# Side-chain edits in a nanobody modelled against ribosomal protein S20

The starting design was a 119-residue nanobody set against a helical surface of ribosomal protein S20 from Rhodophyta. All structures and binding effects described here are a prediction model's presumably reasonable estimates, and none was measured.

Target sequence: MAKLKSSIKRIKVSERNRLRNKALKSAIKTLIKKYLFHCLHYSEYEINLLLIQLNNLYSYIDKAVTKKIFHKNKAARLKSKLCKRYFLIKNTL

Starting design: QVQLVESGGGLVQAGGSLRLSCAASGSISSLYSMGWYRQAPGKQRELVATIFSDGSTNYADSVKGRFTISRDNAKNTVYLQMNSLKPEDTAVYYCRHLQLEDDDLYQYWGQGTQVTVSS

The predicted pose of the binder on its target:
Amino acid sequence: MAKLKSSIKRIKVSERNRLRNKALKSAIKTLIKKYLFHCLHYSEYEINLLLIQLNNLYSYIDKAVTKKIFHKNKAARLKSKLCKRYFLIKNTL
Amino acid sequence: QVQLVESGGGLVQAGGSLRLSCAASGSISSLYSMGWYRQAPGKQRELVATIFSDGSTNYADSVKGRFTISRDNAKNTVYLQMNSLKPEDTAVYYCRHLQLEDDDLYQYWGQGTQVTVSS
């Protein structure tokens, strides 16, 4: 009886964590797409607004590392790529 | 992926006009911007004009009212009509294509075409 209840609790906790982690990954993907779309249409946005979006993305990516959804190395590569896109736009204005 | 071919550069007197063309070929996304940058000797490359896939445009202050960017969607070609040319417009003009594909931006440059404006 105690073993079975503990197993059911572990299954429920595991499913809760899976859904939370999936939601965070999906949010990061959505924010990246929005950021890159705004980079493409930079004439409609101040360069400072792109920087604000980039900083928000860094915060979300760091959260994914803390929750062990991303390894540190994946997070570093992703941040570097996103930062290079910001400077691609800044340096061509 | 994307290849760009510029044409239309040359030598022209101040006050004259030129029309640059940039033909894009290859795997072109529905979400893109195309435009012109220029680089004079000893200076950094600078934006001249951009046209986006939705038809909106952006111009550098130094060319507003004199230059017009336009697009022929059937030919995947953008044009830069340059009127009232000044010696300070002398530069190599580069076509740039920027497109959003999947989760990334891709940038492509043409080889450049020389524009020389004599006084």

Residues are numbered sequentially along each chain, without an antibody numbering scheme. In the binder's CDR3, L98, L100 and L105 covered a hydrophobic patch formed by target L36, F37, C39 and L40, while D104 made salt bridges to target K81 and R85, and Q107 rested against target L88. Binder Y37 and T50 hydrogen-bonded to target Y42. CDR2 lay along target H41, S43 and E44, and L31 of CDR1 met target F37. Each new design was made from, and compared with, the best so far, called the incumbent.

1. E101K increased predicted affinity and was carried forward. Neither side chain at this CDR3 position held a steady target contact, and binder L100 lost its contact with target F37. The contacts therefore did not explain why reversing the charge helped.

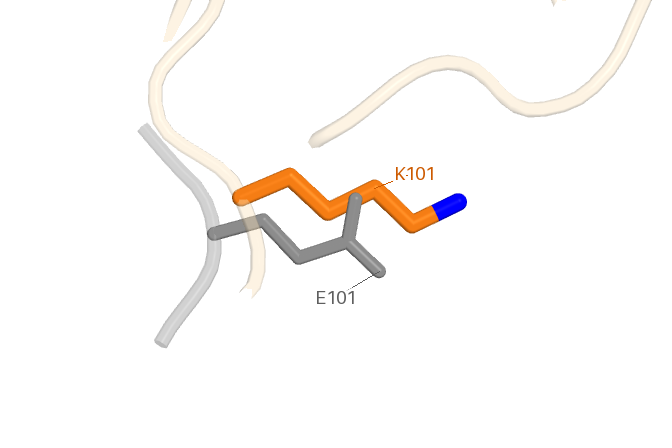
E101K, with the old side chain gray and the new one orange; target residues, blue in close-ups, are too distant to appear here. Here and below, any dashes link polar atoms that lie close in one sampled model; the discussion ignores those that don't recur across predictions.

2. S33I/Q99N underperformed severely in silico. Binder S33 in CDR1 and Q99 in CDR3 had only grazed target L40, yet the edited nanobody could not be placed reliably. Either the bulkier, nonpolar isoleucine or the shorter amide could have been responsible.

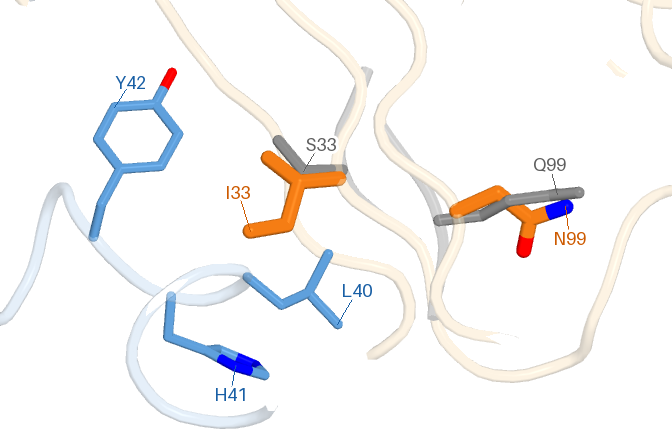
S33I/Q99N overlaid on the incumbent's pose, beside target L40, H41 and Y42.

3. With S33N/F52L, computed binding went up, and this design became the incumbent. Where serine had scarcely reached target L40, asparagine lay against it and hydrogen-bonded to its backbone. In CDR2, leucine kept phenylalanine's contact with target H41 but not with L40, and binder D54 came near the like-charged target E44. The new hydrogen bond was a plausible source of the gain, although neither edit was tested alone.

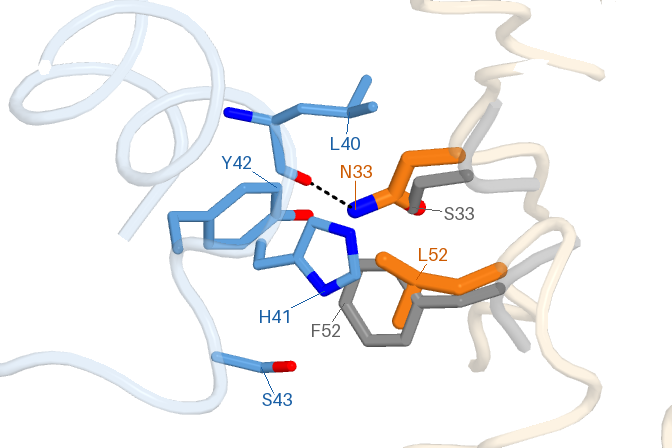
S33N/F52L with target L40, H41, Y42 and S43.

4. S56R left predicted affinity about the same and was not kept. The CDR2 serine had only brushed target E44, whereas arginine leaned against it in a salt bridge, and binder D54 no longer sat near that acid. Binder L105, however, lost contact with target L36 and C39, which may have offset the better charge pairing.

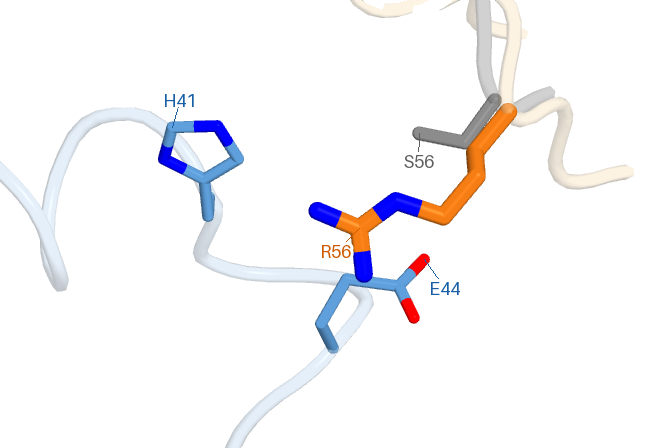
S56R with target H41 and E44.

5. L105A made the nanobody far less likely to bind, by the model. This CDR3 leucine had nestled among target L36, C39, L40 and R85, and with alanine no dependable binding arrangement emerged. A methyl group was probably too small to cover that largely nonpolar surface.

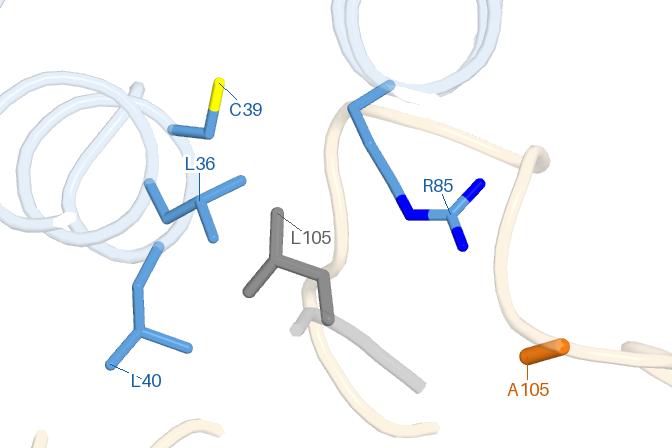
L105A overlaid on the incumbent's pose, among target L36, C39, L40 and R85.

6. D104E was predicted to be harmful. Glutamate preserved this CDR3 position's salt bridges to target K81 and R85, but neighbouring binder L105 came away from target L36 and C39. The extra methylene may have displaced the loop, though design 4 had lost the same contacts without a net penalty.

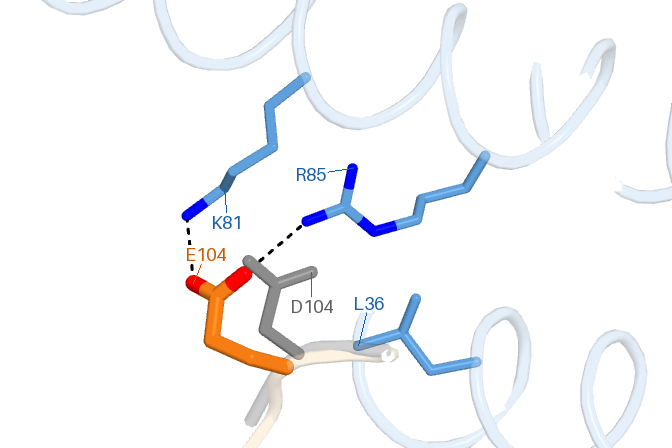
D104E with target L36, K81 and R85.

7. Predicted affinity decreased with Y32R. Tyrosine and arginine alike made only glancing contact with target L40 from CDR1, so the interface offered no clear explanation.

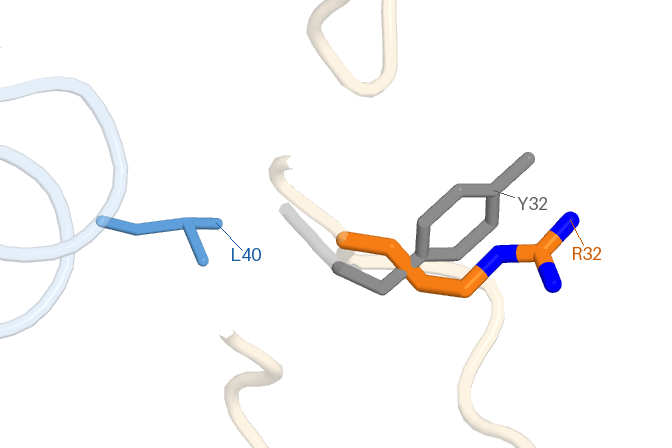
Y32R beside target L40.

8. Y32I sent computed binding sharply down. The marginal contact with target L40 gave way to a complex the model could not settle with confidence. Since both a charged and an aliphatic replacement fared poorly, the tyrosine may have supported the shape of the binder's own loops.

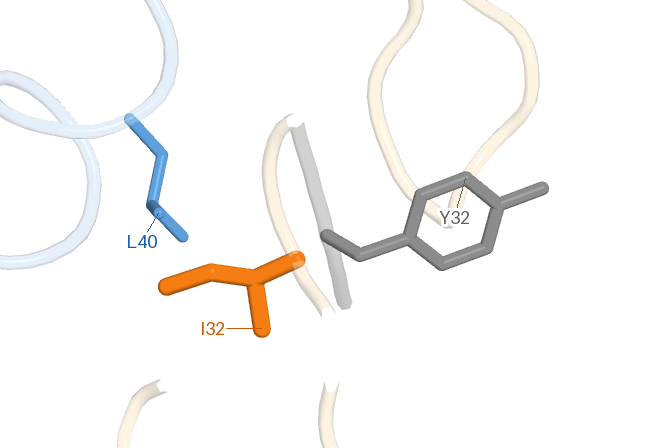
Y32I beside target L40.

9. L98F was predicted to be very harmful. The CDR3 leucine had fitted against target L40 and Y42, and phenylalanine left the nanobody without a credible placement. The position remained hydrophobic, which suggested that the larger, rigid ring did not fit.

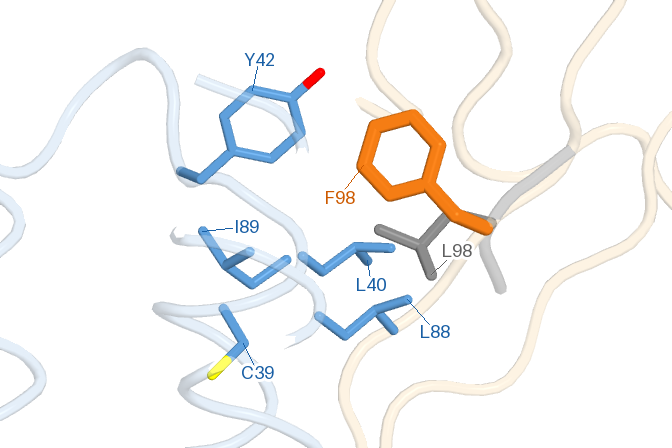
L98F overlaid on the incumbent's pose, near target C39, L40, Y42, L88 and I89.

10. L98M underperformed the incumbent by a wide margin in silico. Methionine is flexible and close to leucine in size, yet no trustworthy arrangement against target L40 and Y42 was found. Leucine's branched shape thus appeared to matter, beyond its volume and hydrophobicity.

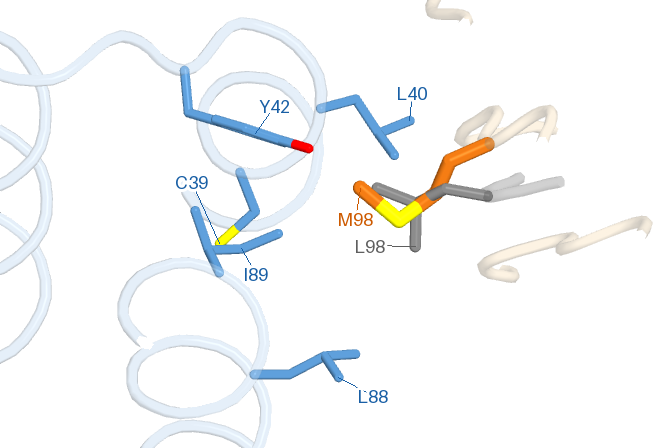
L98M with target C39, L40, Y42, L88 and I89.

11. L31Y/D104E greatly decreased predicted affinity. In CDR1, tyrosine skimmed target L40 just as leucine had. Binder E104 retained the salt bridges to target K81 and R85 but no longer lay snugly against K81, and binder D54 moved away from target E44. D104E alone had cost less, so L31Y probably added to the damage, for reasons its contacts did not reveal.

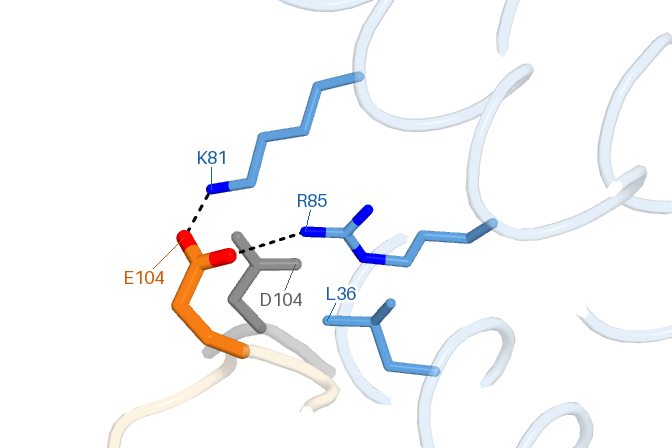
The D104E edit of this pair, with target L36, K81 and R85.

12. After L52W, the nanobody was much less likely to bind, by the model. Leucine had rested on target H41, whereas the tryptophan design could not be positioned with any certainty. Both leucine and phenylalanine had been accommodated at this CDR2 site, so the indole may have exceeded the available room.

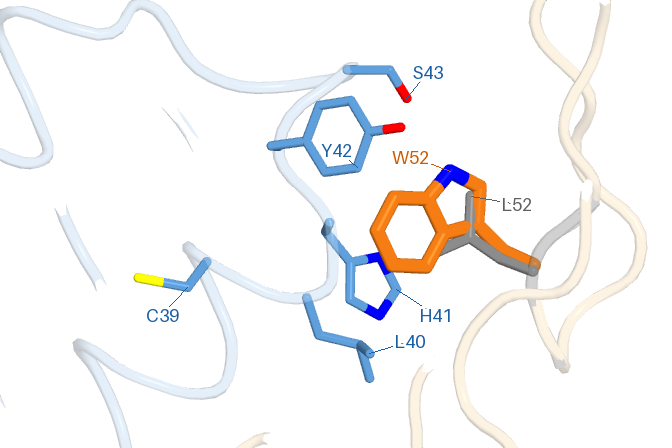
L52W overlaid on the incumbent's pose, along target C39 to S43.

13. Computed binding fell steeply with R96H/L98Y. In the incumbent's CDR3, R96 hydrogen-bonded to target Y42 and L98 sat against target L40 and Y42; the edited design had no reliable pose. Histidine has less reach than arginine, and tyrosine again put a ring at position 98, but their effects could not be separated.

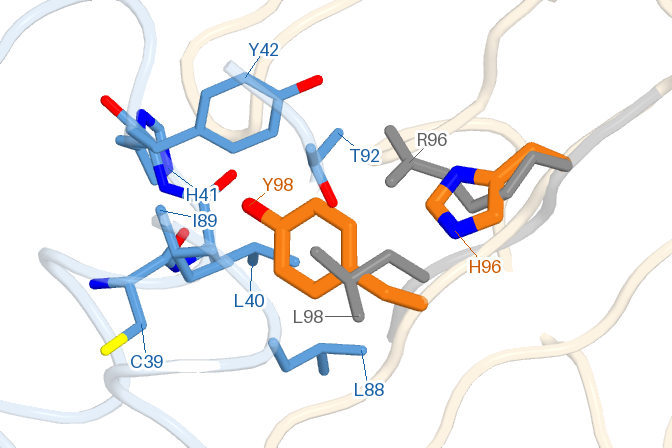
R96H/L98Y overlaid on the incumbent's pose, with target residues including L40, Y42, L88 and T92.

14. D103M/Q107M was predicted to be harmless but no help, and the incumbent stayed. Binder D103 had lightly touched target K33, L36 and K81, while its replacement settled against target I32 and K33. Also in CDR3, M107 kept the contact with target L88 and added target T92. The extra nonpolar contact brought no evident net benefit.

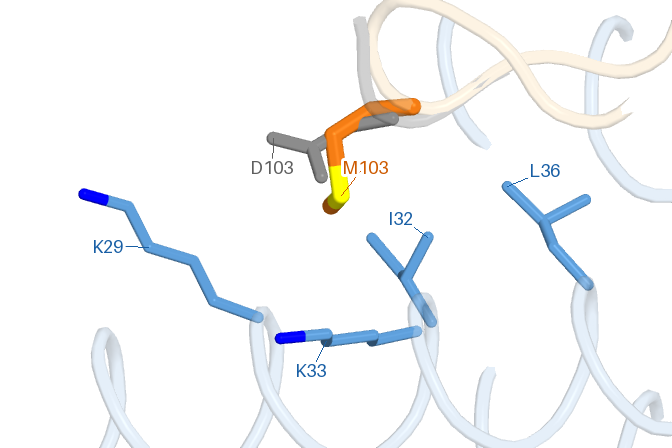
The D103M edit of this pair, with target K29, I32, K33 and L36.

15. N58P/L105F underperformed heavily in silico. Binder N58 in CDR2 had contacted target S43, and binder L105 had occupied the patch around target L36 and C39, but the new complex was too uncertain to interpret. Proline could have distorted the backbone, phenylalanine could have crowded the patch, or both.

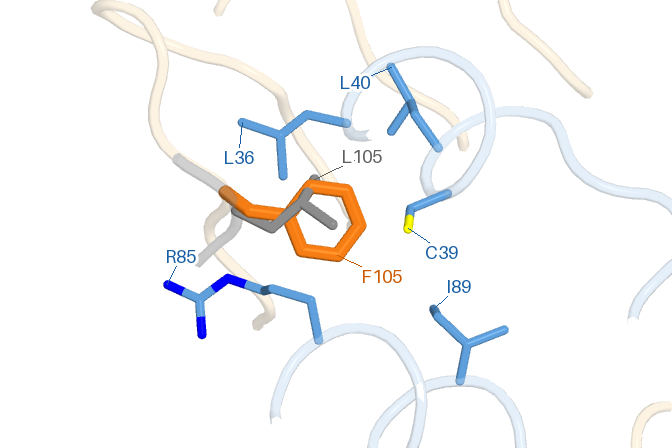
The L105F edit of this pair, with target L36, C39, L40, R85 and I89.

16. For L52F/Q99E, predicted affinity dropped far below the incumbent's. The restored phenylalanine still met target H41, and glutamate, like glutamine, hardly reached target L40. The pose shifted, however: binder Y37 lost its hydrogen bond to target Y42, binder N58 left target S43, and binder D54 drew away from target E44. Phenylalanine had been tolerated in earlier incumbents, which cast suspicion on the new charge at position 99 without isolating it.

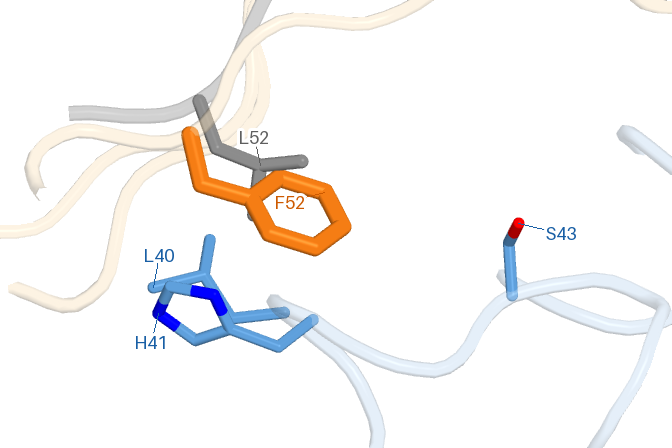
The L52F edit of this pair, with target L40, H41 and S43.

17. L105V lowered computed binding. Valine still touched target L36 and made a backbone hydrogen bond to target R85, but gave up leucine's packing with target C39, L40 and R85. The penalty was milder than with alanine, consistent with valine filling part of the space that leucine had occupied.

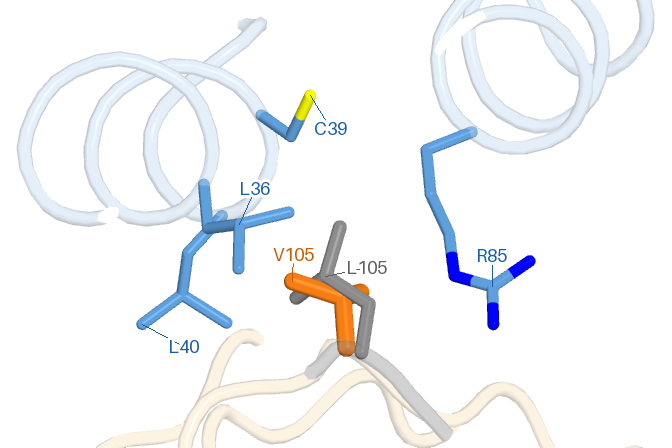
L105V with target L36, C39, L40 and R85.

18. Q107M alone performed on a par with the incumbent in silico and was not adopted. Methionine again added target T92 to the existing contact with target L88. The glutamine's amide therefore seemed dispensable, and comparison with design 14 implied that D103M had also made little difference.

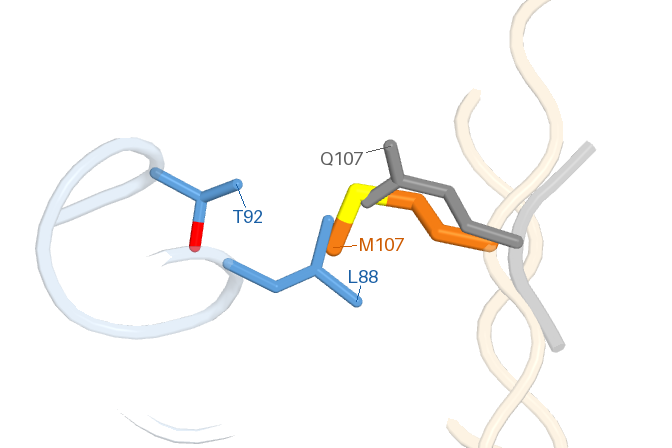
Q107M with target L88 and T92.

19. R96K was predicted to be strongly harmful. Arginine had hydrogen-bonded to target Y42, and with lysine the model found no convincing placement. Because the positive charge was conserved, the reach or hydrogen-bonding geometry of the guanidinium group was the likelier requirement.

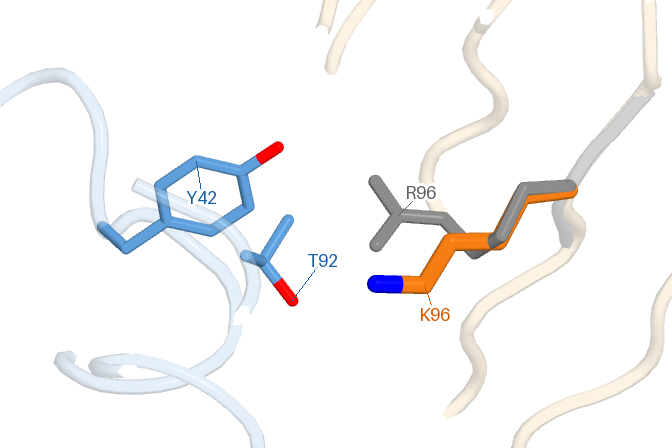
R96K overlaid on the incumbent's pose, near target Y42 and T92.

The best overall was design 3, which carried S33N/F52L/E101K. It far outperformed the starting design in silico, and its interface was predicted with moderate confidence.

Final design: QVQLVESGGGLVQAGGSLRLSCAASGSISSLYNMGWYRQAPGKQRELVATILSDGSTNYADSVKGRFTISRDNAKNTVYLQMNSLKPEDTAVYYCRHLQLKDDDLYQYWGQGTQVTVSS

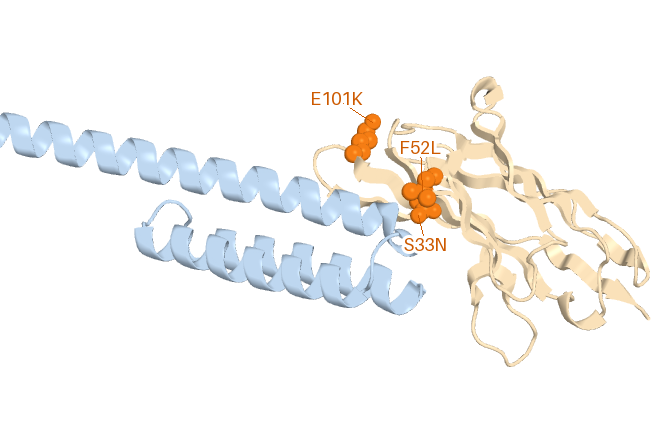
The whole final complex, with the target pale blue, the binder pale orange and the S33N, F52L and E101K side chains as orange spheres.

The predictions favored a binder that fitted closely around target L36, C39, L40 and Y42. Leucine was preferred at binder positions 98 and 105: methionine and phenylalanine could not substitute at 98, nor could smaller side chains at 105. Polar contacts surrounded this core, with binder R96 and framework Y37 hydrogen-bonding to target Y42, and binder D104 pairing with target K81 and R85. Asparagine at binder position 33, reaching the backbone of target L40, was favored jointly with leucine at 52 against target H41. Binder K101 and Y32 were also preferred, although direct contacts explained neither.

The edits to avoid, by the model, included tryptophan at binder position 52 and even the charge-conserving R96K and D104E. An added salt bridge to target E44, or more nonpolar contact with target I32, K33 and T92, left predicted affinity about unchanged. Overall, the predictions favored preserving side-chain shape and length at the core over adding contacts around it.